Student: The target is a GOLD domain-containing protein from Aspergillus.

Target sequence: MNFLLFLLVGLLQVVSAARSGTYHCGWSPNDAWITTDADFLADTGIQQYRFSKQTGLHYYDYHIEIQVATTPGPIGGTYYFRDATDSYSLTAILPGYHEVAFDTTDPYIIDVHVVEG

Starting minibinder: MSTEEFSDVSKKVARKIRDSLDPEKERVIYSFFDDEKRTLTIIIEIKEGDKKRQEEYEYTEEEILALQ

Here is the predicted structure of the unmutated complex.
Amino acid sequence: MNFLLFLLVGLLQVVSAARSGTYHCGWSPNDAWITTDADFLADTGIQQYRFSKQTGLHYYDYHIEIQVATTPGPIGGTYYFRDATDSYSLTAILPGYHEVAFDTTDPYIIDVHVVEG
Amino acid sequence: MSTEEFSDVSKKVARKIRDSLDPEKERVIYSFFDDEKRTLTIIIEIKEGDKKRQEEYEYTEEEILALQ
């Protein structure tokens, strides 16, 4: 058994620090993409988001769009997308473009909450 | 086709799927475009009276282009 390799794998897991955080995504003026700050990006991997309303398509008109970077990448774990009434969760999120639809009574904020694990 | 062009086509296809649904019964709650795999994933929430369930669909690049 290669116990040195086991120790290196264990150390790599520890160095991949657990992240947990909550970030408020406000309504995007003029449907513009908003670049996340360094802490938001480091904790979630989300480089840009856009929170907007699509008028007239569905009674669930609010959307948060996110662009998840490859570097830094997303954390391993669960992402919760929350408004005042609903929560939607994603496990094992990957780099790329994601869009989540909400039925919200507070159109100004969607929370992104992450829990590593 | 560039990754950017394909991403734009994928978003249009996701919107076509969303617009084809009866929102009183079904809605798209999540879409994901994987840049590396060049696939589109859609999760649809289905309302059956007071109950809700979810179905997940994955579309390959070939399927996305066919739905364009």

Tutor: All structures and binding effects here are evaluated computationally, so they are predictions rather than measurements.

Student: The first step makes S7Y and D35E in the binder. Would that variant improve on the starting design?

Tutor: Yes, a predicted improvement, so it becomes the parent. Neither old residue has a lasting contact. Tyr7, on the binder's helix, lies against the target's Trp33 and Tyr97 and hydrogen-bonds to its Glu65. Glu35, in a loop, meets the target's Gly96 and Tyr97 and hydrogen-bonds to its Gln67. Longer side chains seem to bridge gaps, though either substitution could be responsible.

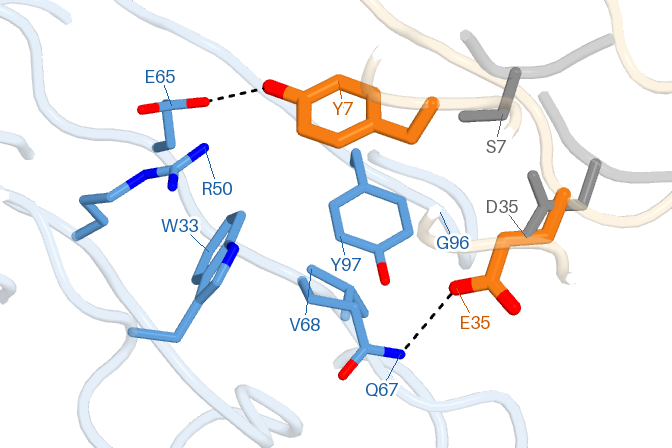
S7Y and D35E near the target's Trp33, Glu65, Gln67 and Tyr97, with old side chains gray, new ones orange and target residues blue. Only one of the repeated predictions is pictured each time, with dashes for its possible hydrogen bonds; the text goes by what most predictions agree on, which may be fewer bonds.

Student: Do Y7R and F32Y push affinity up or down?

Tutor: Sharply down, by prediction. Arg7 gives up the tyrosine's contacts and only grazes the target's Gln67. On the binder's first strand, Tyr32 keeps most of Phe32's contacts and adds a hydrogen bond to the target's Pro95 backbone. Losing the ring at position 7 is the more visible damage.

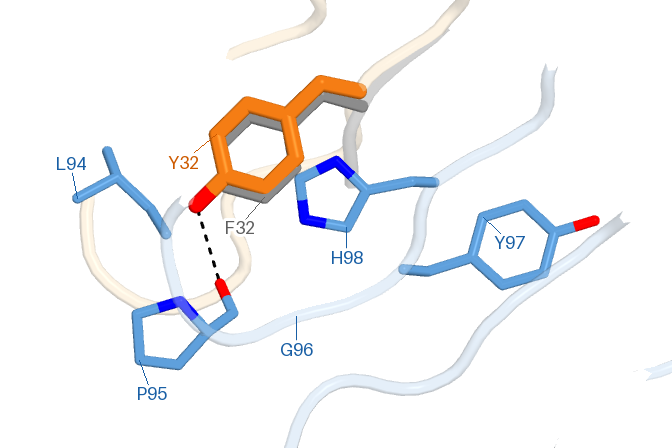
F32Y beside the target's Leu94, Pro95, Gly96 and His98.

Student: Should the R15K and F32L variant bind worse than the parent?

Tutor: Yes, it is expected to be far worse. The helix's Arg15 hydrogen-bonds to the target's Gln54 and forms a salt bridge with its Glu99; lysine keeps the charge but neither contact. Phe32 covers the target's Leu94, Pro95, Gly96 and His98, while the smaller leucine reaches only His98.

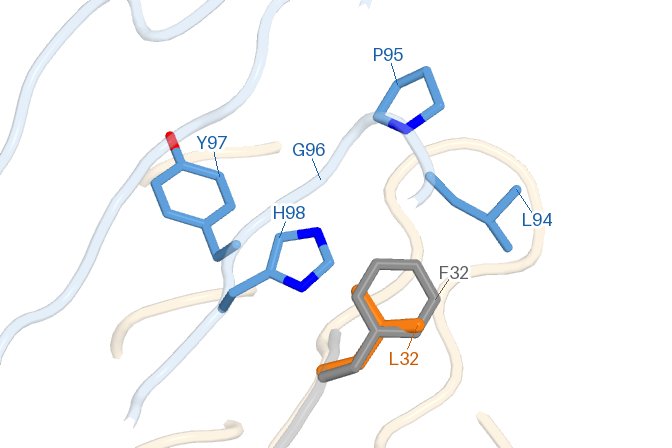
F32L with the target's stretch from Leu94 to His98.

Student: Would swapping the parent for the K11Y, R27K and F33W variant help?

Tutor: Yes, a computed improvement, and all three carry forward. On the helix, Lys11 pairs with the target's Glu65 but sits near its positive Arg50. Tyr11 hydrogen-bonds to Glu65 without that likely repulsion. On the strand, Lys27 settles against the target's His58, Tyr59 and Tyr60, where arginine made only glancing contacts. Trp33 keeps the backbone bond and packing with the target's Tyr97 and extends to its Glu99. The binder's Glu45 also gains the target's Tyr60, though Tyr7 loses some contacts.

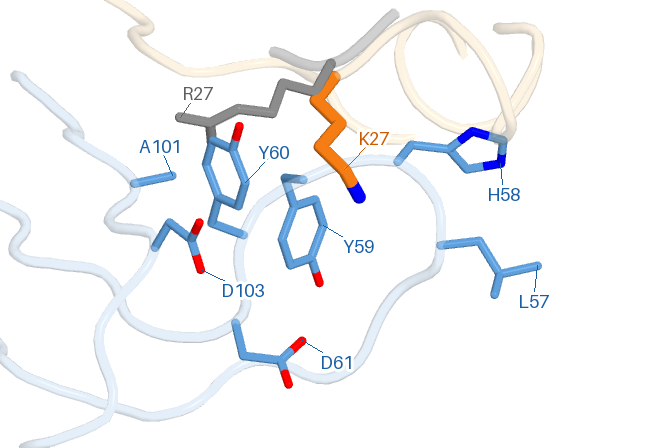
R27K near the target's His58, Tyr59 and Tyr60.

Student: Which way do R15F and R18Y move affinity?

Tutor: A long way down, in the prediction. Phe15 cannot replace arginine's polar links to the target's Gln54 and Glu99. Further along the helix, Arg18 rests against the target's His58 and Tyr59, with a backbone hydrogen bond to His58; Tyr18 keeps just the His58 packing. Rings seem poor substitutes for these flexible, charged side chains.

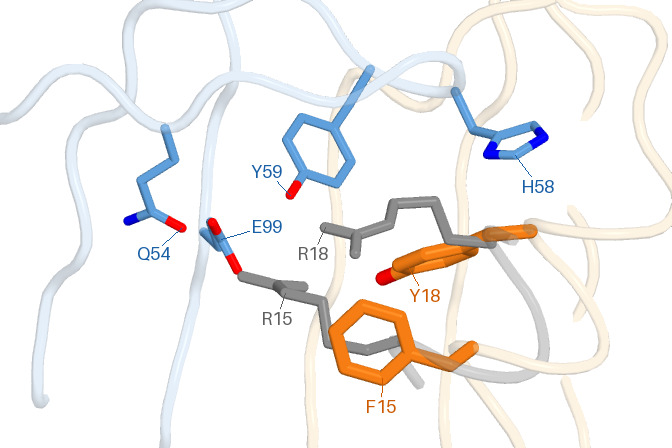
R15F and R18Y with the target's Gln54, His58, Tyr59 and Glu99.

Student: Should R15N with E26I bind worse than the parent?

Tutor: Yes, much worse is the prediction. Asn15, short and neutral, holds neither Gln54 nor Glu99 on the target. Glu26, on the strand, only brushes the target's His58, and isoleucine makes no lasting contact. I suspect the lost arginine, although the binder's Lys27 also changes partners.

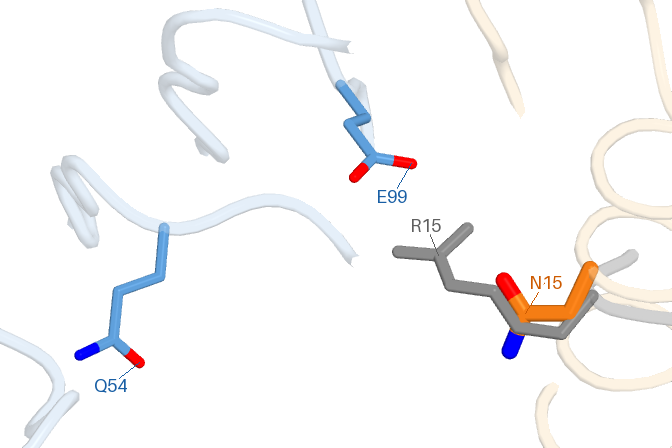
R15N with the target's Gln54 and Glu99.

Student: Would Y7M, F32G and D34I give us a better binder?

Tutor: No, a large predicted setback, with no reliable placement on the target. The substitutions remove the rings that meet the target's Tyr97 and its patch around Leu94 and His98, while Asp34 had little contact. Glycine may also loosen the strand, but there are no trustworthy new contacts to examine.

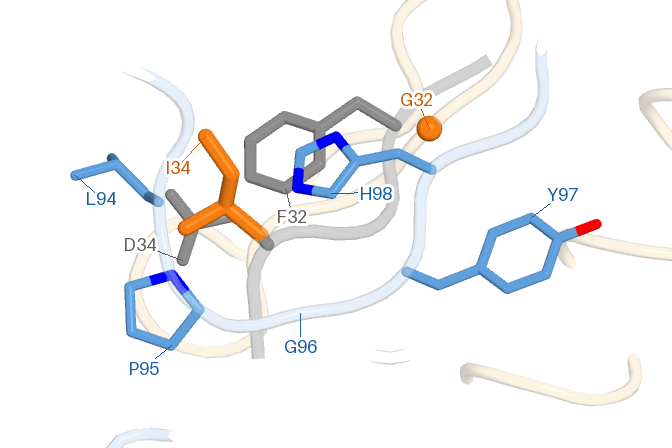
F32G and D34I beside the target's Leu94 to His98.

Student: Do R18Y and K27R raise or lower affinity?

Tutor: They are predicted to lower it greatly, and the binding arrangement becomes uncertain. The parent's Arg18 and Lys27 both lean on the target's His58 and Tyr59, so changing them together may unsettle the hold on that loop.

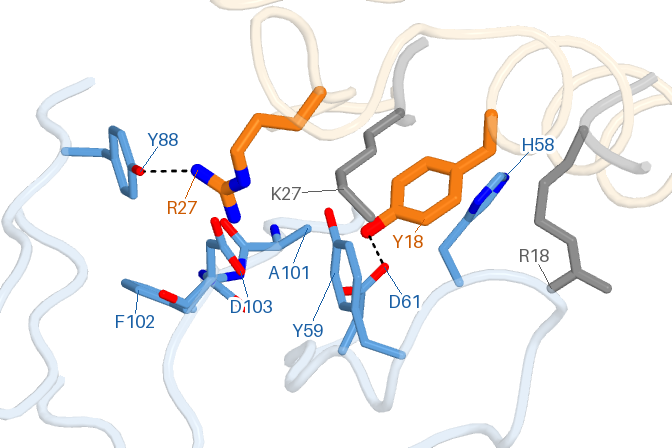
R18Y and K27R near the target's His58, Tyr59 and Asp103.

Student: Is the R18T and L21Y variant likely to bind worse?

Tutor: Yes, far worse as modelled, again without a dependable position. Arg18 and the loop residue Leu21 both make backbone hydrogen bonds with the target's His58. Threonine lacks arginine's reach and tyrosine adds bulk, but those are only possible causes.

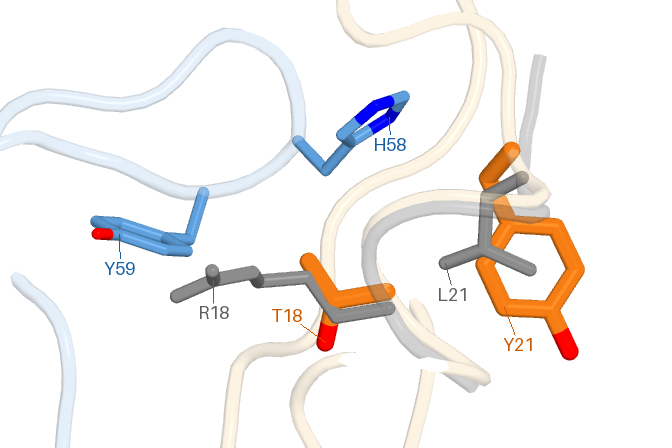
R18T and L21Y, overlaid on the parent's pose, with the target's His58 and Tyr59.

Student: Would Y7V, R18T and F32Q improve on the parent?

Tutor: No, the prediction is a severe setback with no credible docking. These replace the side chains that touch the target's Tyr97, its His58 loop and its Leu94 patch. Each replacement is smaller, and their effects cannot be separated.

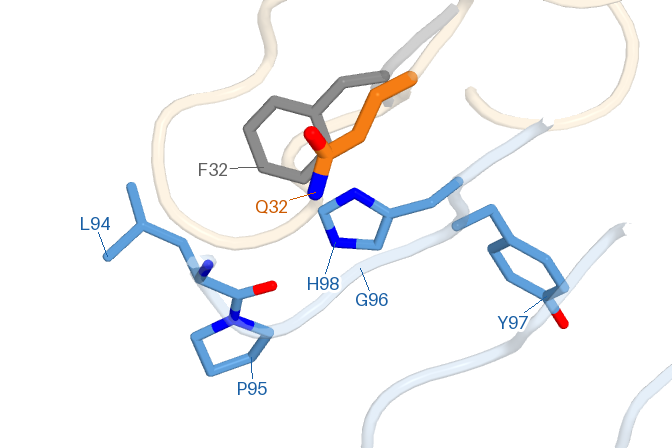
F32Q, overlaid on the parent's pose, with the target's Leu94 to His98.

Student: Do K27H and I29R send affinity up or down?

Tutor: Up, by prediction, making this the new parent. His27 retains the target's Tyr59 and Tyr60 but releases its His58. Arg29 preserves isoleucine's contact with the target's Tyr60 and backbone pairing with its Ala101. It adds packing against the target's Tyr88, a salt bridge to Asp86 and hydrogen bonds to the Ser87 and Ala101 backbones. Arginine plausibly suits this site because its stem lies along rings while its tip finds oxygens, though His27 may contribute too.

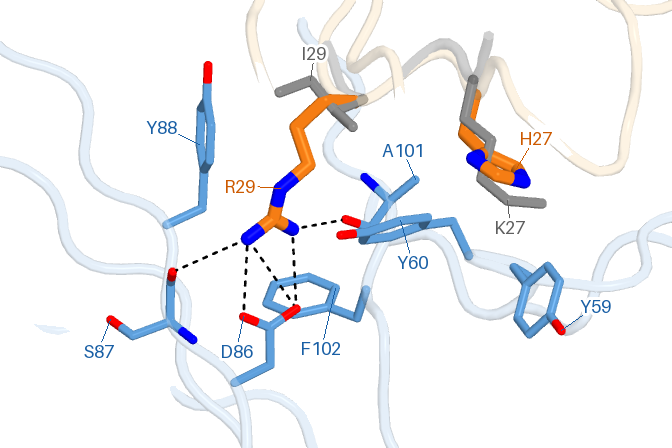
K27H and I29R among the target's Tyr59, Tyr60, Asp86, Ser87 and Tyr88.

Student: Should F32L, E45P and K47R bind worse than this parent?

Tutor: Yes, the expected loss is large, and the complex cannot be placed with confidence. Phe32 lies against the target's Leu94 and His98. On the binder's second strand, Glu45 hydrogen-bonds to the target's Tyr60, and Lys47 hardly reaches its Tyr59. Proline cannot make glutamate's bond and may distort the strand.

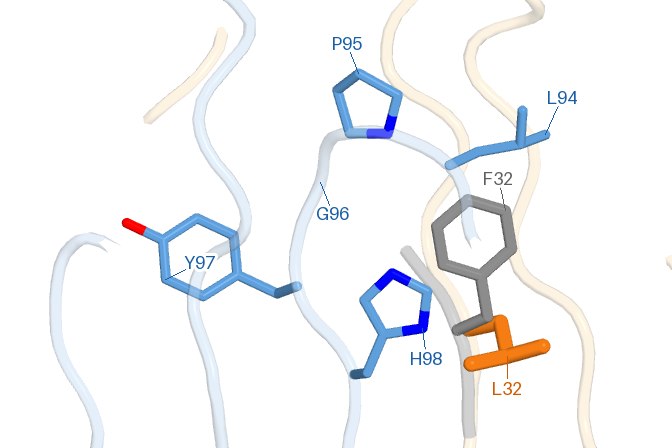
F32L, overlaid on the parent's pose, near the target's Leu94 and His98.

Student: Would swapping in Y7A and F32S be an improvement?

Tutor: No, a major computed setback. Ala7 loses the target's Tyr97. Ser32 hydrogen-bonds to the target's His98 and Tyr97 backbone but leaves Leu94, and the binder's Trp33 loses its backbone pairing with Tyr97. New polar bonds apparently cannot make up for the missing rings.

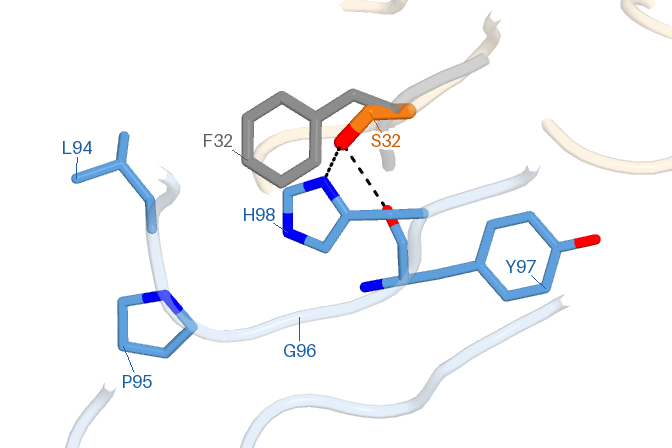
F32S beside the target's Leu94, Tyr97 and His98.

Student: What do R18M and H27M do to affinity?

Tutor: Predicted affinity falls steeply. In this parent, Arg18 hydrogen-bonds to the target's Gln54 and rests on its Leu57; methionine merely skims its His58. Met27 keeps both target tyrosines, but the binder shifts, and distant contacts such as Tyr7 with the target's Tyr97 disappear. Arg18 may help position the helix.

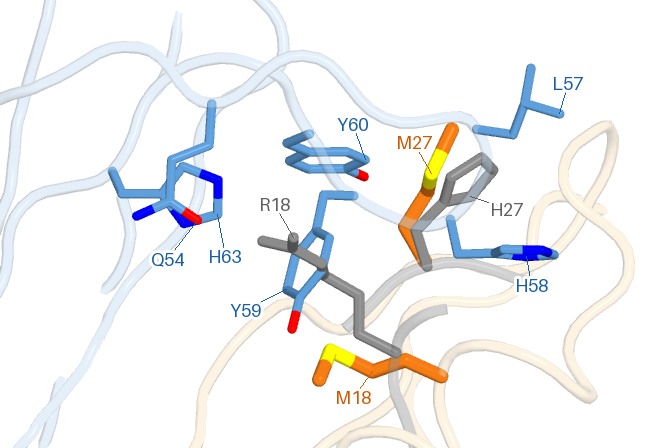
R18M and H27M near the target's Gln54, Leu57, Tyr59 and Tyr60.

Student: Should Y11K, V28L and E45Q bind worse?

Tutor: Yes, worse than the parent, as computed. Tyr11 now hydrogen-bonds to both Arg50 and Glu65 of the target. Lysine forms a salt bridge with Glu65 but brings positive charge back beside Arg50. Position 28 stays marginal, and Gln45 keeps the hydrogen bond to the target's Tyr60 while losing the packing, so blame may be shared.

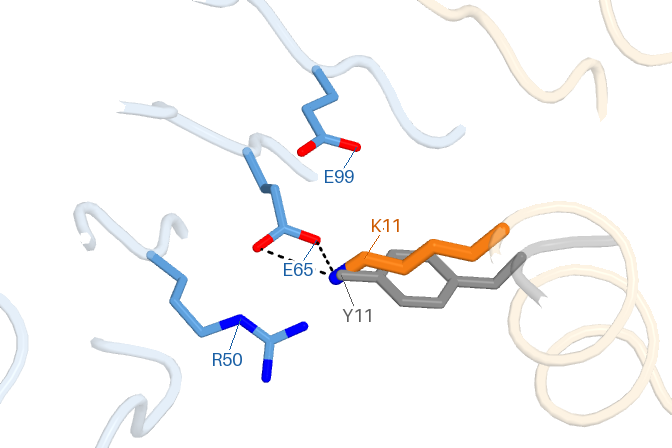
Y11K with the target's Arg50, Glu65 and Glu99.

Student: Would the R29L and E35R variant do better?

Tutor: No, it is a big predicted setback. Leu29 keeps the target's Tyr60 and Tyr88 and the backbone pairing, but loses arginine's salt bridge and side-chain hydrogen bonds. Arg35 gives up Glu35's contact with the target's Tyr97. Hydrophobic contact at position 29 may not be enough, though the loop change could matter as well.

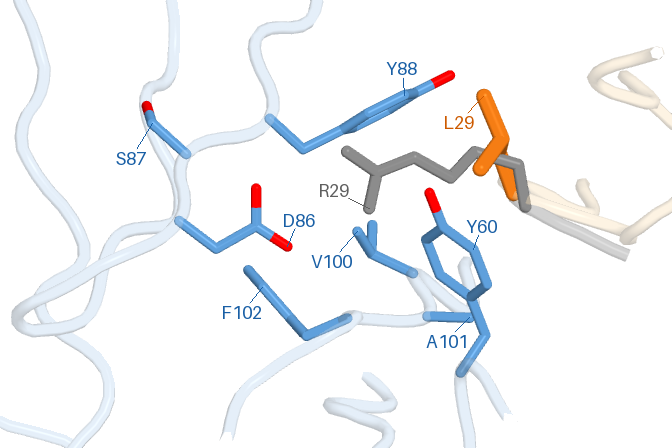
R29L among the target's Tyr60, Asp86, Ser87 and Tyr88.

Student: Do Y11K and R29I push affinity up or down?

Tutor: Down, the prediction says. Both restore starting residues. Lys11 again sits near the target's Arg50, and Ile29 loses the target's Asp86, Ser87 and Tyr88. That supports Tyr11 and Arg29 as a pair without dividing the credit.

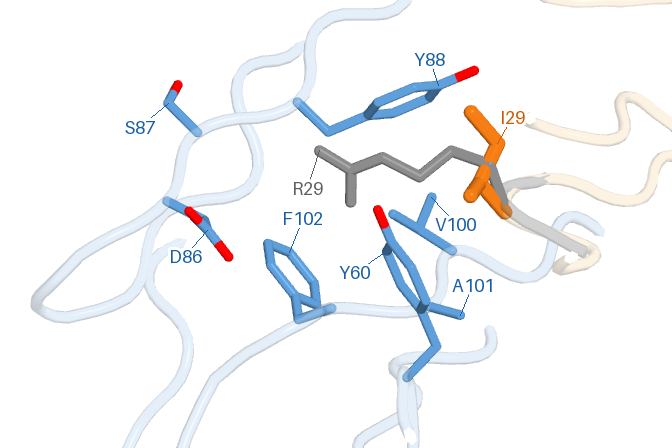
R29I with the target's Tyr60, Asp86, Tyr88 and Ala101.

Student: Should R15S with H27M bind worse than the parent?

Tutor: Yes, it is modelled as much worse. Ser15 cannot form the salt bridge to the target's Glu99. Met27 leaves the target's Tyr59 and Tyr60 for its Ala101. Methionine kept those tyrosines when paired with R18M, so its placement seems to depend on the other substitutions.

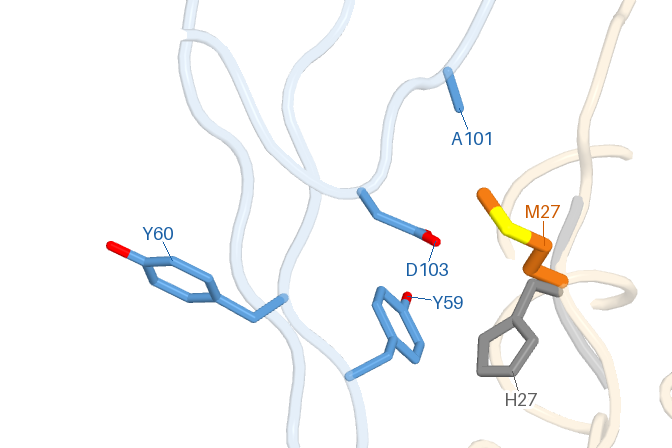
H27M near the target's Tyr59, Tyr60 and Ala101.

Student: Would R18K and F32L improve our binder?

Tutor: No, a large setback is predicted, with no convincing bound arrangement. Both look conservative, yet lysine lacks the broad hydrogen-bonding tip that Arg18 offers the target's Gln54, and leucine lacks the flat face Phe32 offers its Leu94 and His98. Either could matter.

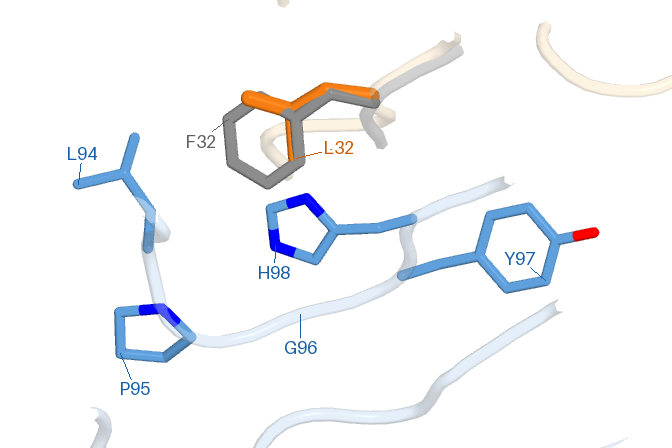
F32L, overlaid on the parent's pose, beside the target's Leu94 to His98.

Student: Which design comes out best overall?

Tutor: The parent made by K27H and I29R. It carries S7Y, K11Y, R27H, I29R, F33W and D35E relative to the start, is predicted to bind far better, and has a confidently modelled interface.

Final sequence: MSTEEFYDVSYKVARKIRDSLDPEKEHVRYSFWDEEKRTLTIIIEIKEGDKKRQEEYEYTEEEILALQ

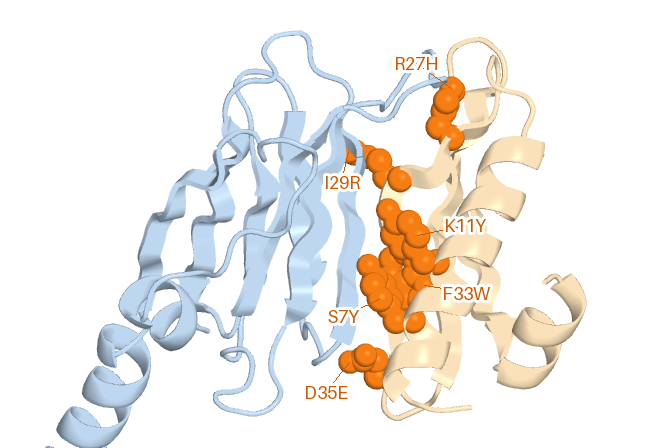
The final complex, with the target pale blue, the binder pale orange and side chains that differ from the start as orange spheres.

Student: So what does this target want from a binder?

Tutor: The predictions favor a strand whose Arg29, Ser31 and Trp33 pair through the backbone with the target's Ala101, Glu99 and Tyr97. They favor rings along it: Tyr30 against the target's Tyr88, Leu90 and His98, Phe32 against its Leu94 and His98, and Trp33 against its Tyr97, which the binder's Tyr7 and Glu35 also touch. His27 and Glu45 meet the target's Tyr60.

At polar sites, they favor long arginines: Arg29 for the target's Asp86, Arg15 for its Glu99 and Arg18 for its Gln54. Position 11 seems to suit a neutral hydrogen-bonding side chain, such as tyrosine, between the target's Arg50 and Glu65.

They disfavor positive charge at position 11, proline in the second strand, and replacing Tyr7, Arg15, Arg18 or Phe32, even with similar residues. Since substitutions always came in groups, each preference for a single position remains an inference.